The target is a carrier domain-containing protein from Mycobacteriaceae.

Target sequence: MAAIEERMNAIMLTIIRKRTPTADVGDFDKPIYDLDMDSLDVVDLSQALEKEFGVEADLDRVADCDTPSDIGSYFRKLIGSL

Starting antibody Fv: VH: QVQLQESGPGLVKPSETLSLTCTVSGFDISKAALHWVRQAPGKGLEWLGVIIKGGFTEYNTPFTSRLTISVDTSKNQFSLKLSSVTAADTAVYYCARTDDHGLAHWGQGTLVTVSS VL: EIVLTQSPDFQSVTPKEKVTITCRASQSVDDDLHWYQQKPDQSPKLLIKHASTLQSGIPSRFSGSGSGTDFTLTINSLEAEDAATYYCQQSDSFILTFGQGTKLEIK

All structures and effects on binding described here are computed, and none has been measured experimentally.

The first design carries VH Phe56Asn, with residues numbered sequentially along each chain. In CDR-H2, the phenylalanine rests against target Arg7, Glu52 and Phe53. The mutation is predicted to strengthen binding, and this design becomes the current lead. Asparagine keeps the contact with Phe53 and forms hydrogen bonds to Arg7 and Glu52, so a neutral amide probably suits these charged neighbors better than an aromatic ring does.

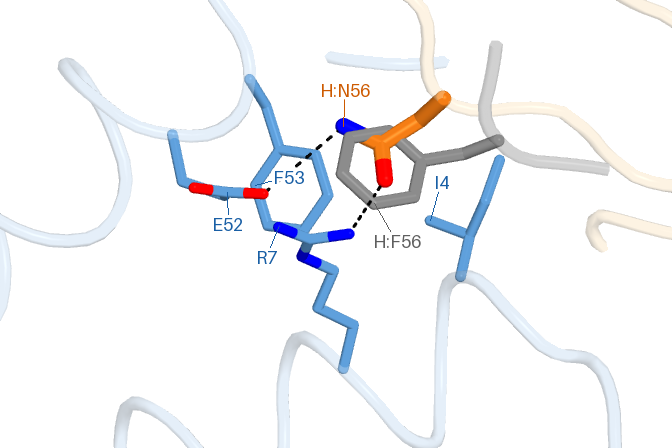
VH Phe56Asn is shown with the old side chain in gray, the new one in orange, and target Ile4, Arg7, Glu52 and Phe53 in blue. Here and below, any dashes link polar atoms that lie close in one sampled model; the text counts only contacts that most of the models share.

VH Ile52Val shortens a CDR-H2 side chain that touches target Ile4 and Phe53. Predicted binding is essentially unchanged, and the lead keeps isoleucine. Valine meets target Ile4 and Ile79, while contacts elsewhere with target Leu82 and Ala2 are lost. Either branched hydrophobic residue appears adequate here.

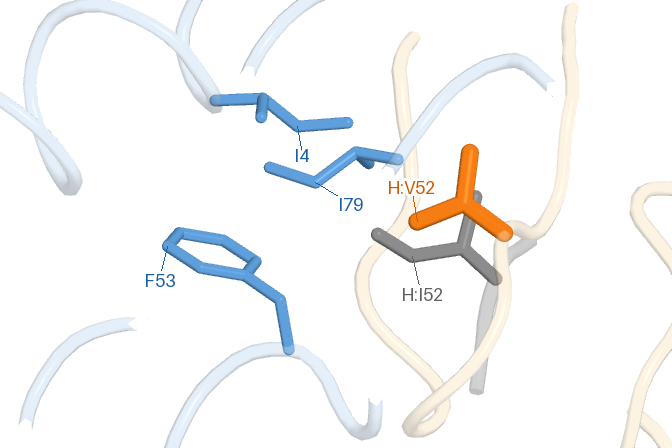
VH Ile52Val is shown with target Ile4, Phe53 and Ile79.

VH Asn56Glu puts an acid in place of the amide that hydrogen-bonds to target Arg7 and Glu52. It is predicted to weaken binding greatly, so asparagine stays. The variant cannot be placed reliably on the target, leaving its contacts unknown, although repulsion from Glu52 is a plausible cause.

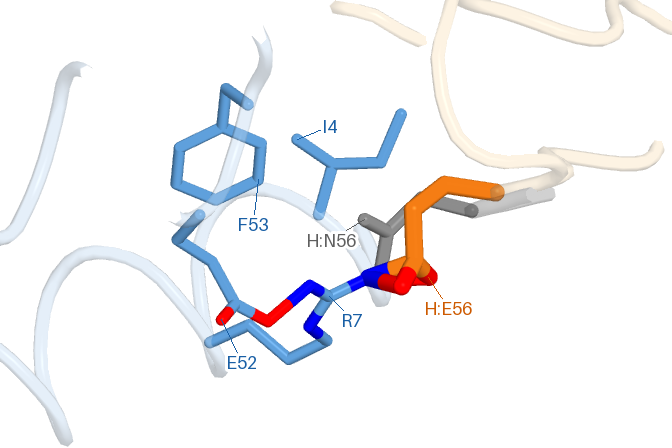
VH Asn56Glu appears beside target Ile4, Arg7, Glu52 and Phe53.

VH Asn56Arg/VL Ile95Leu replaces the same amide along with a CDR-L3 residue that touches target Ala2. The pair is predicted to weaken binding and is set aside. Leucine preserves the Ala2 contact. Arginine forms a salt bridge with target Glu52 but brings its positive charge near target Arg7. That repulsion may outweigh the bridge, though the effects of the two mutations cannot be separated.

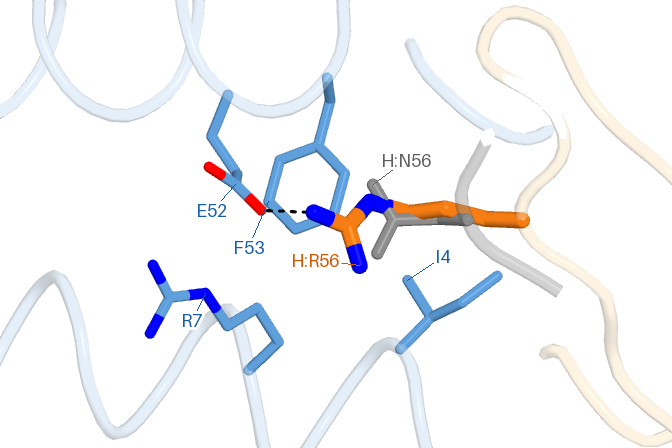
VH Asn56Arg is shown with target Ile4, Arg7, Glu52 and Phe53.

VL Asp30Ser alters a CDR-L1 residue that has no persistent target contact in the current lead. The prediction shows no appreciable change in binding, and aspartate is retained. Serine only grazes target Lys77. The aspartate pairs with this lysine in some other models, but its charge seems dispensable here.

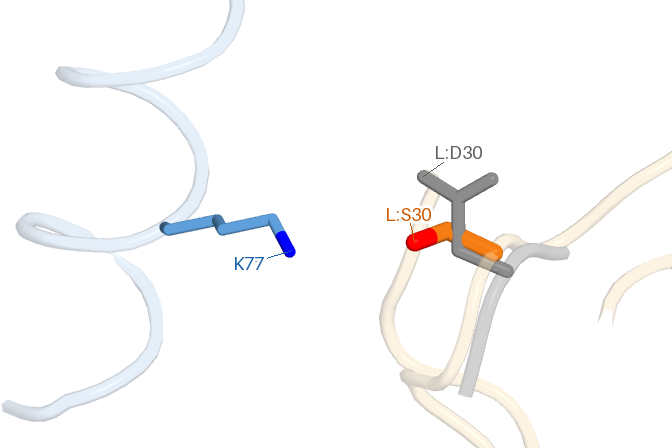
VL Asp30Ser is shown near target Lys77.

VH Glu58Val/VL Asp30Tyr changes that aspartate together with a CDR-H2 glutamate, which lies along target Ala2, Ala3 and Ile4 and hydrogen-bonds to the backbone of Ala3 and Ile4. This design is predicted to weaken binding sharply and is dropped. No dependable bound arrangement emerges. Valine's side chain cannot accept hydrogen bonds, which may explain the loss, but the tyrosine could also contribute.

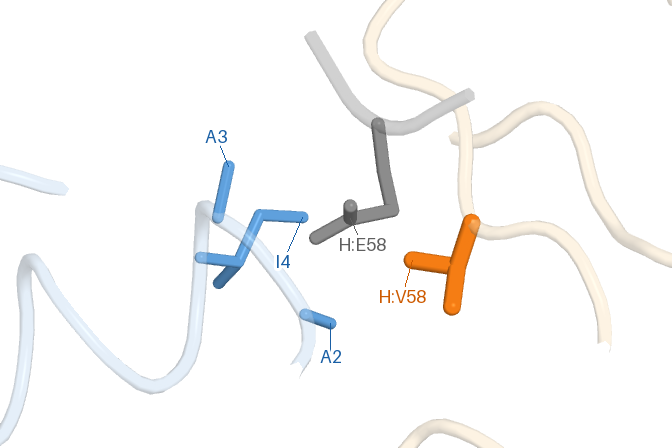
VH Glu58Val is drawn with target Ala2, Ala3 and Ile4.

VL Asp31Tyr replaces a CDR-L1 residue in marginal contact with target Lys77. Binding is predicted to stay about the same, so the lead stands. Tyrosine finds no lasting partner, while VL Asp30 gains a salt bridge to the lysine. VL position 31 is probably too peripheral to matter much.

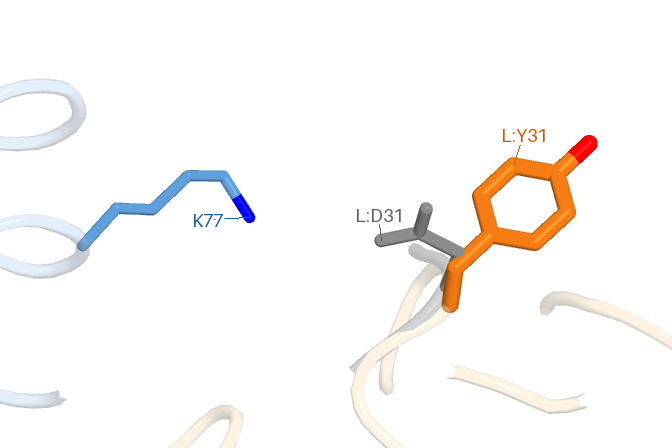
VL Asp31Tyr appears with target Lys77.

VH Lys53Pro changes a CDR-H2 lysine that leans against target Gly54. The mutation is predicted to strengthen binding greatly and joins VH Phe56Asn in the current lead. Proline touches both Gly54 and Leu82 of the target, and the backbone of VH Asp100 gains a hydrogen bond to that of Leu82. In exchange, VH Ala33 loses its packing against Leu82, and the hydrogen bonds from VH Asn56 to target Arg7 and from VH His101 to target Lys77 disappear. The ring may help by offering a compact nonpolar surface and restraining the loop.

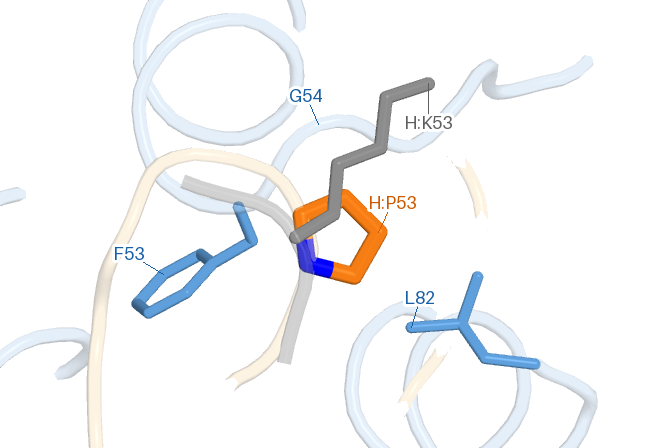
VH Lys53Pro is shown with target Phe53, Gly54 and Leu82.

VH Ala33Leu/VH Gly54His enlarges two small residues. The alanine, in CDR-H1, only brushes target Leu82, and the glycine, in CDR-H2, scarcely reaches target Glu52 and Gly54. Together the mutations are predicted to strengthen binding, and both enter the current lead. Leucine nestles against target Ile79 and Leu82, while histidine touches target Gly54 and hydrogen-bonds to the backbone of target Lys51. Nearby, VH Ile52 reaches Ile79 and VH His101 regains target Lys77, although VH Asn56 and VH Thr98 lose bonds to the target backbone. Fuller packing is a likely reason for the gain, but neither mutation can be credited alone.

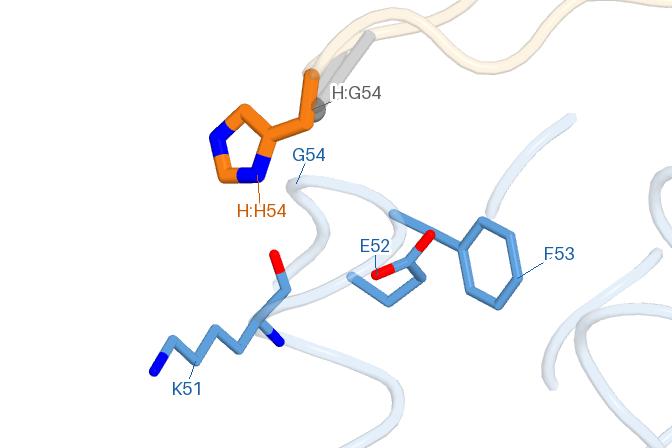
VH Gly54His is drawn with target Lys51, Glu52, Phe53 and Gly54.

VH Ile52Thr/VH Glu58Tyr replaces the isoleucine now touching target Ile4, Phe53 and Ile79, and the glutamate that holds the target's N-terminal backbone. The combination is predicted to weaken binding severely and is not kept. Modeling yields no trustworthy complex. A polar group in a hydrophobic patch, the missing carboxylate, or both could be responsible.

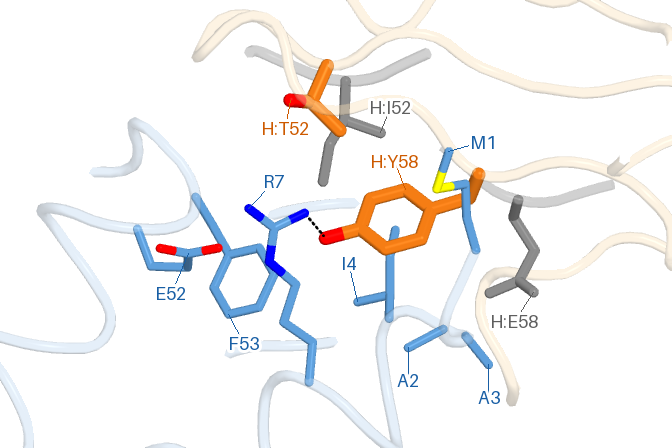
VH Ile52Thr/VH Glu58Tyr is shown with target residues including Ala2, Ala3, Ile4 and Phe53.

VH Leu33Ile exchanges the leucine against target Ile79 and Leu82 for its isomer. This is predicted to weaken binding greatly, and leucine remains. Isoleucine touches the same residues, while VH Pro53 loses target Gly54 and VH Asn56 regains a bond to the backbone of target Glu52. These shifts do not readily explain so large an effect. Branching next to the backbone may fit poorly here.

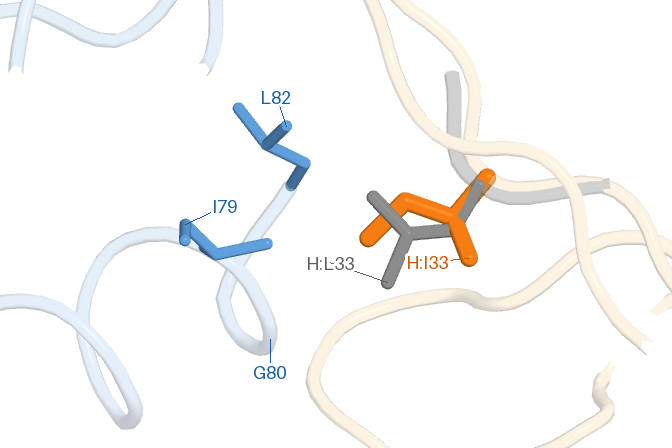
VH Leu33Ile appears beside target Ile79, Gly80 and Leu82.

VH Asp100Thr/VL Phe94Gln alters both CDR3 loops. The aspartate makes a main-chain hydrogen bond with target Leu82, and the phenylalanine sits among target Ala2, Ile4, Met8, Arg76 and Ile79. Predicted to weaken binding markedly, the design is discarded. Its position on the target is uncertain. Glutamine is probably a poor substitute for a ring in this largely nonpolar patch, although the threonine may share the blame.

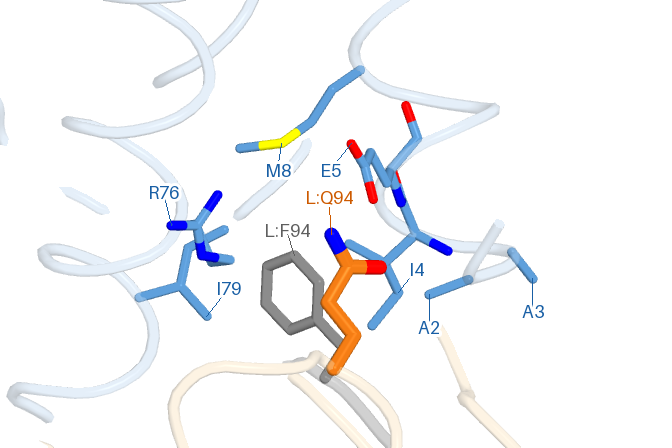
VL Phe94Gln is laid onto the earlier design's pose, with target residues including Ala2, Ile4, Met8, Arg76 and Ile79.

VH Pro53Lys/VH Asn56Tyr replaces the proline touching target Gly54 and Leu82 and the asparagine touching target Glu52 and Phe53. The pair is predicted to weaken binding greatly, leaving the lead unchanged. Tyrosine hydrogen-bonds to target Arg7 and Glu52, but lysine makes only glancing contact. VH His54 loses its contacts, and VH Asp100 trades its bond with target Leu82 for one with Ser81. Given the earlier result at VH position 53, removing proline probably contributes, while tyrosine's own effect is unresolved.

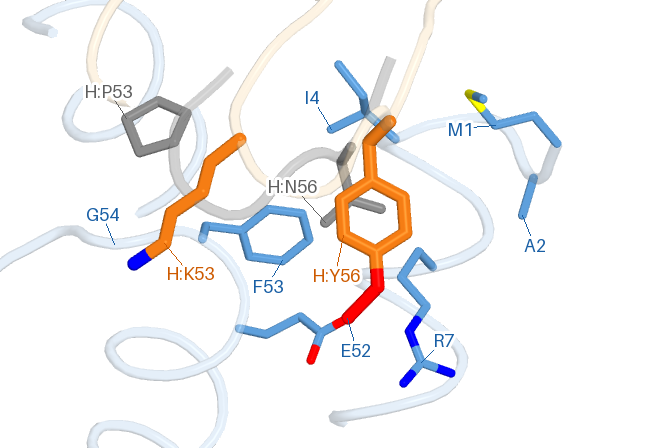
VH Pro53Lys/VH Asn56Tyr is shown with target residues including Arg7, Glu52, Phe53 and Gly54.

VH Glu58Pro/VH Asp100Tyr changes residues bonded to the backbone at opposite ends of the target chain, the glutamate at Ala3 and Ile4 and the aspartate at Leu82. These mutations are predicted to weaken binding sharply, and neither is adopted. No reliable contacts can be assigned. Proline removes the carboxylate and may distort the local backbone, while tyrosine may crowd CDR-H3.

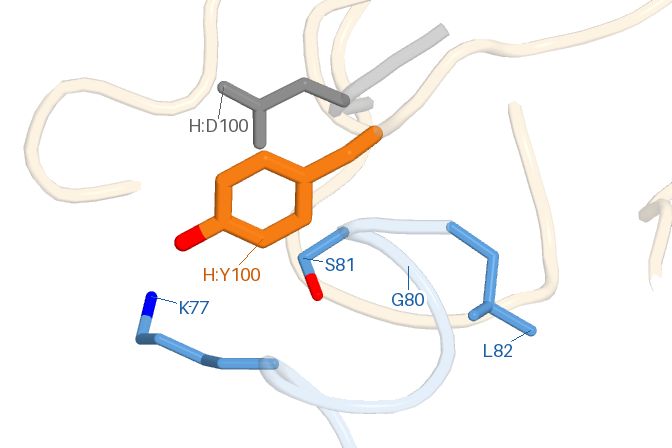
VH Asp100Tyr is laid onto the earlier design's pose beside target Lys77, Gly80, Ser81 and Leu82.

VH Thr98Leu enlarges a CDR-H3 residue that lightly touches target Gly80 and Leu82. It is predicted to weaken binding greatly, so threonine stays. Leucine presses against Gly80, but VH Asp100 loses its bond to Leu82, and VL Asp30 and VL Asp92 lose salt bridges to target Lys77. The added bulk may push the target out of position.

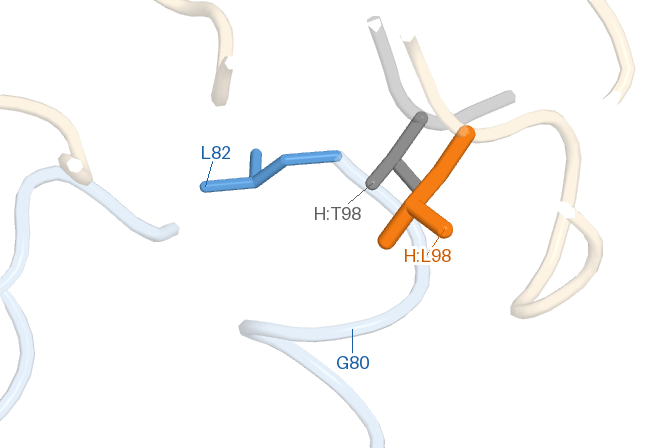
VH Thr98Leu is drawn with target Gly80 and Leu82.

VH Asp100Glu lengthens the acidic residue whose backbone bonds to target Leu82. The mutation is predicted to weaken binding and is not retained. The backbone bond survives, but the salt bridges from VL Asp30 and VL Asp92 to target Lys77 are lost. Since charge is conserved, the extra length probably disturbs the fit.

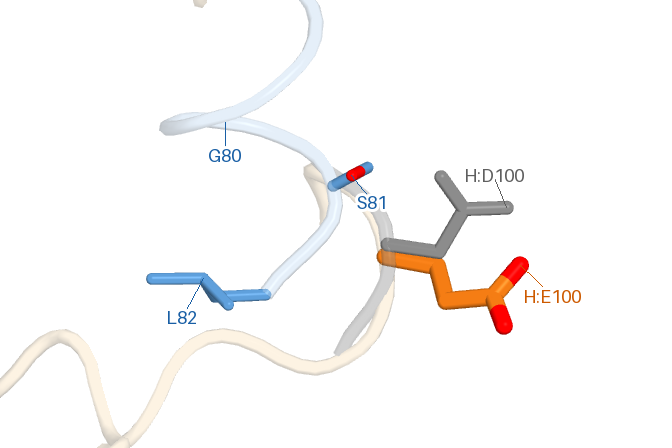
VH Asp100Glu appears with target Gly80, Ser81 and Leu82.

VH Glu58Arg/VL Phe94Ile reverses the charge beside the backbone of target Ala3 and Ile4 and removes the ring lying against target Ile4, Met8, Ile79 and their neighbors. The design is predicted to weaken binding severely and does not replace the lead. It gives no convincing bound structure. Arginine cannot accept hydrogen bonds as glutamate does, and isoleucine covers less surface than phenylalanine, so either could be the cause.

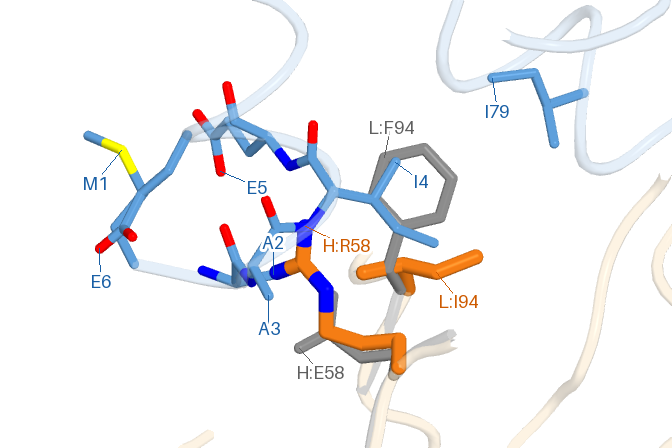
VH Glu58Arg/VL Phe94Ile is laid onto the earlier design's pose, with target residues including Ala2, Ala3, Ile4 and Ile79.

The best design overall carries VH Ala33Leu/Lys53Pro/Gly54His/Phe56Asn, with VL unchanged. Its interface is modeled with confidence, and the mutations together are predicted to strengthen binding greatly over the start.

Final sequence: VH: QVQLQESGPGLVKPSETLSLTCTVSGFDISKALLHWVRQAPGKGLEWLGVIIPHGNTEYNTPFTSRLTISVDTSKNQFSLKLSSVTAADTAVYYCARTDDHGLAHWGQGTLVTVSS VL: EIVLTQSPDFQSVTPKEKVTITCRASQSVDDDLHWYQQKPDQSPKLLIKHASTLQSGIPSRFSGSGSGTDFTLTINSLEAEDAATYYCQQSDSFILTFGQGTKLEIK

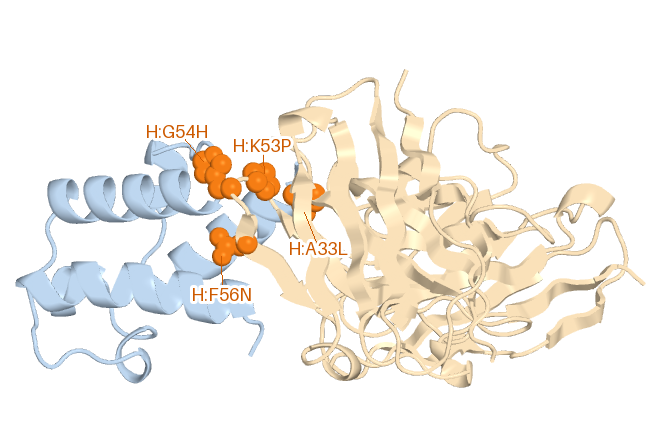
The final complex is shown with the target in pale blue, the binder in pale orange, and side chains that differ from the start as orange spheres.

The predictions favor a binder that covers target Ile4, Phe53, Ile79 and Leu82 with closely fitting nonpolar residues: leucine at VH 33, isoleucine or valine at VH 52, proline at VH 53 and phenylalanine at VL 94. Around these, they favor a small neutral amide at VH 56 beside target Glu52, and hydrogen bonds to the target backbone from VH His54, Glu58, Asp100 and His101. The support for VH His54, VH Glu58 and VL Phe94 comes from paired mutations, and that for VH His101 from contacts alone. Acidic VL Asp32 and Asp92 complement the target's basic patch at Arg76 and Lys77 in the model, whereas VL positions 30 and 31 each tolerate a neutral replacement.

The predictions argue against a charge at VH 56, loss of the carboxylate at VH 58 or the ring at VL 94, and added bulk at VH 98 or 100. Shape appears to matter even within a chemical class, since isoleucine at VH 33 and glutamate at VH 100 are both predicted to weaken binding.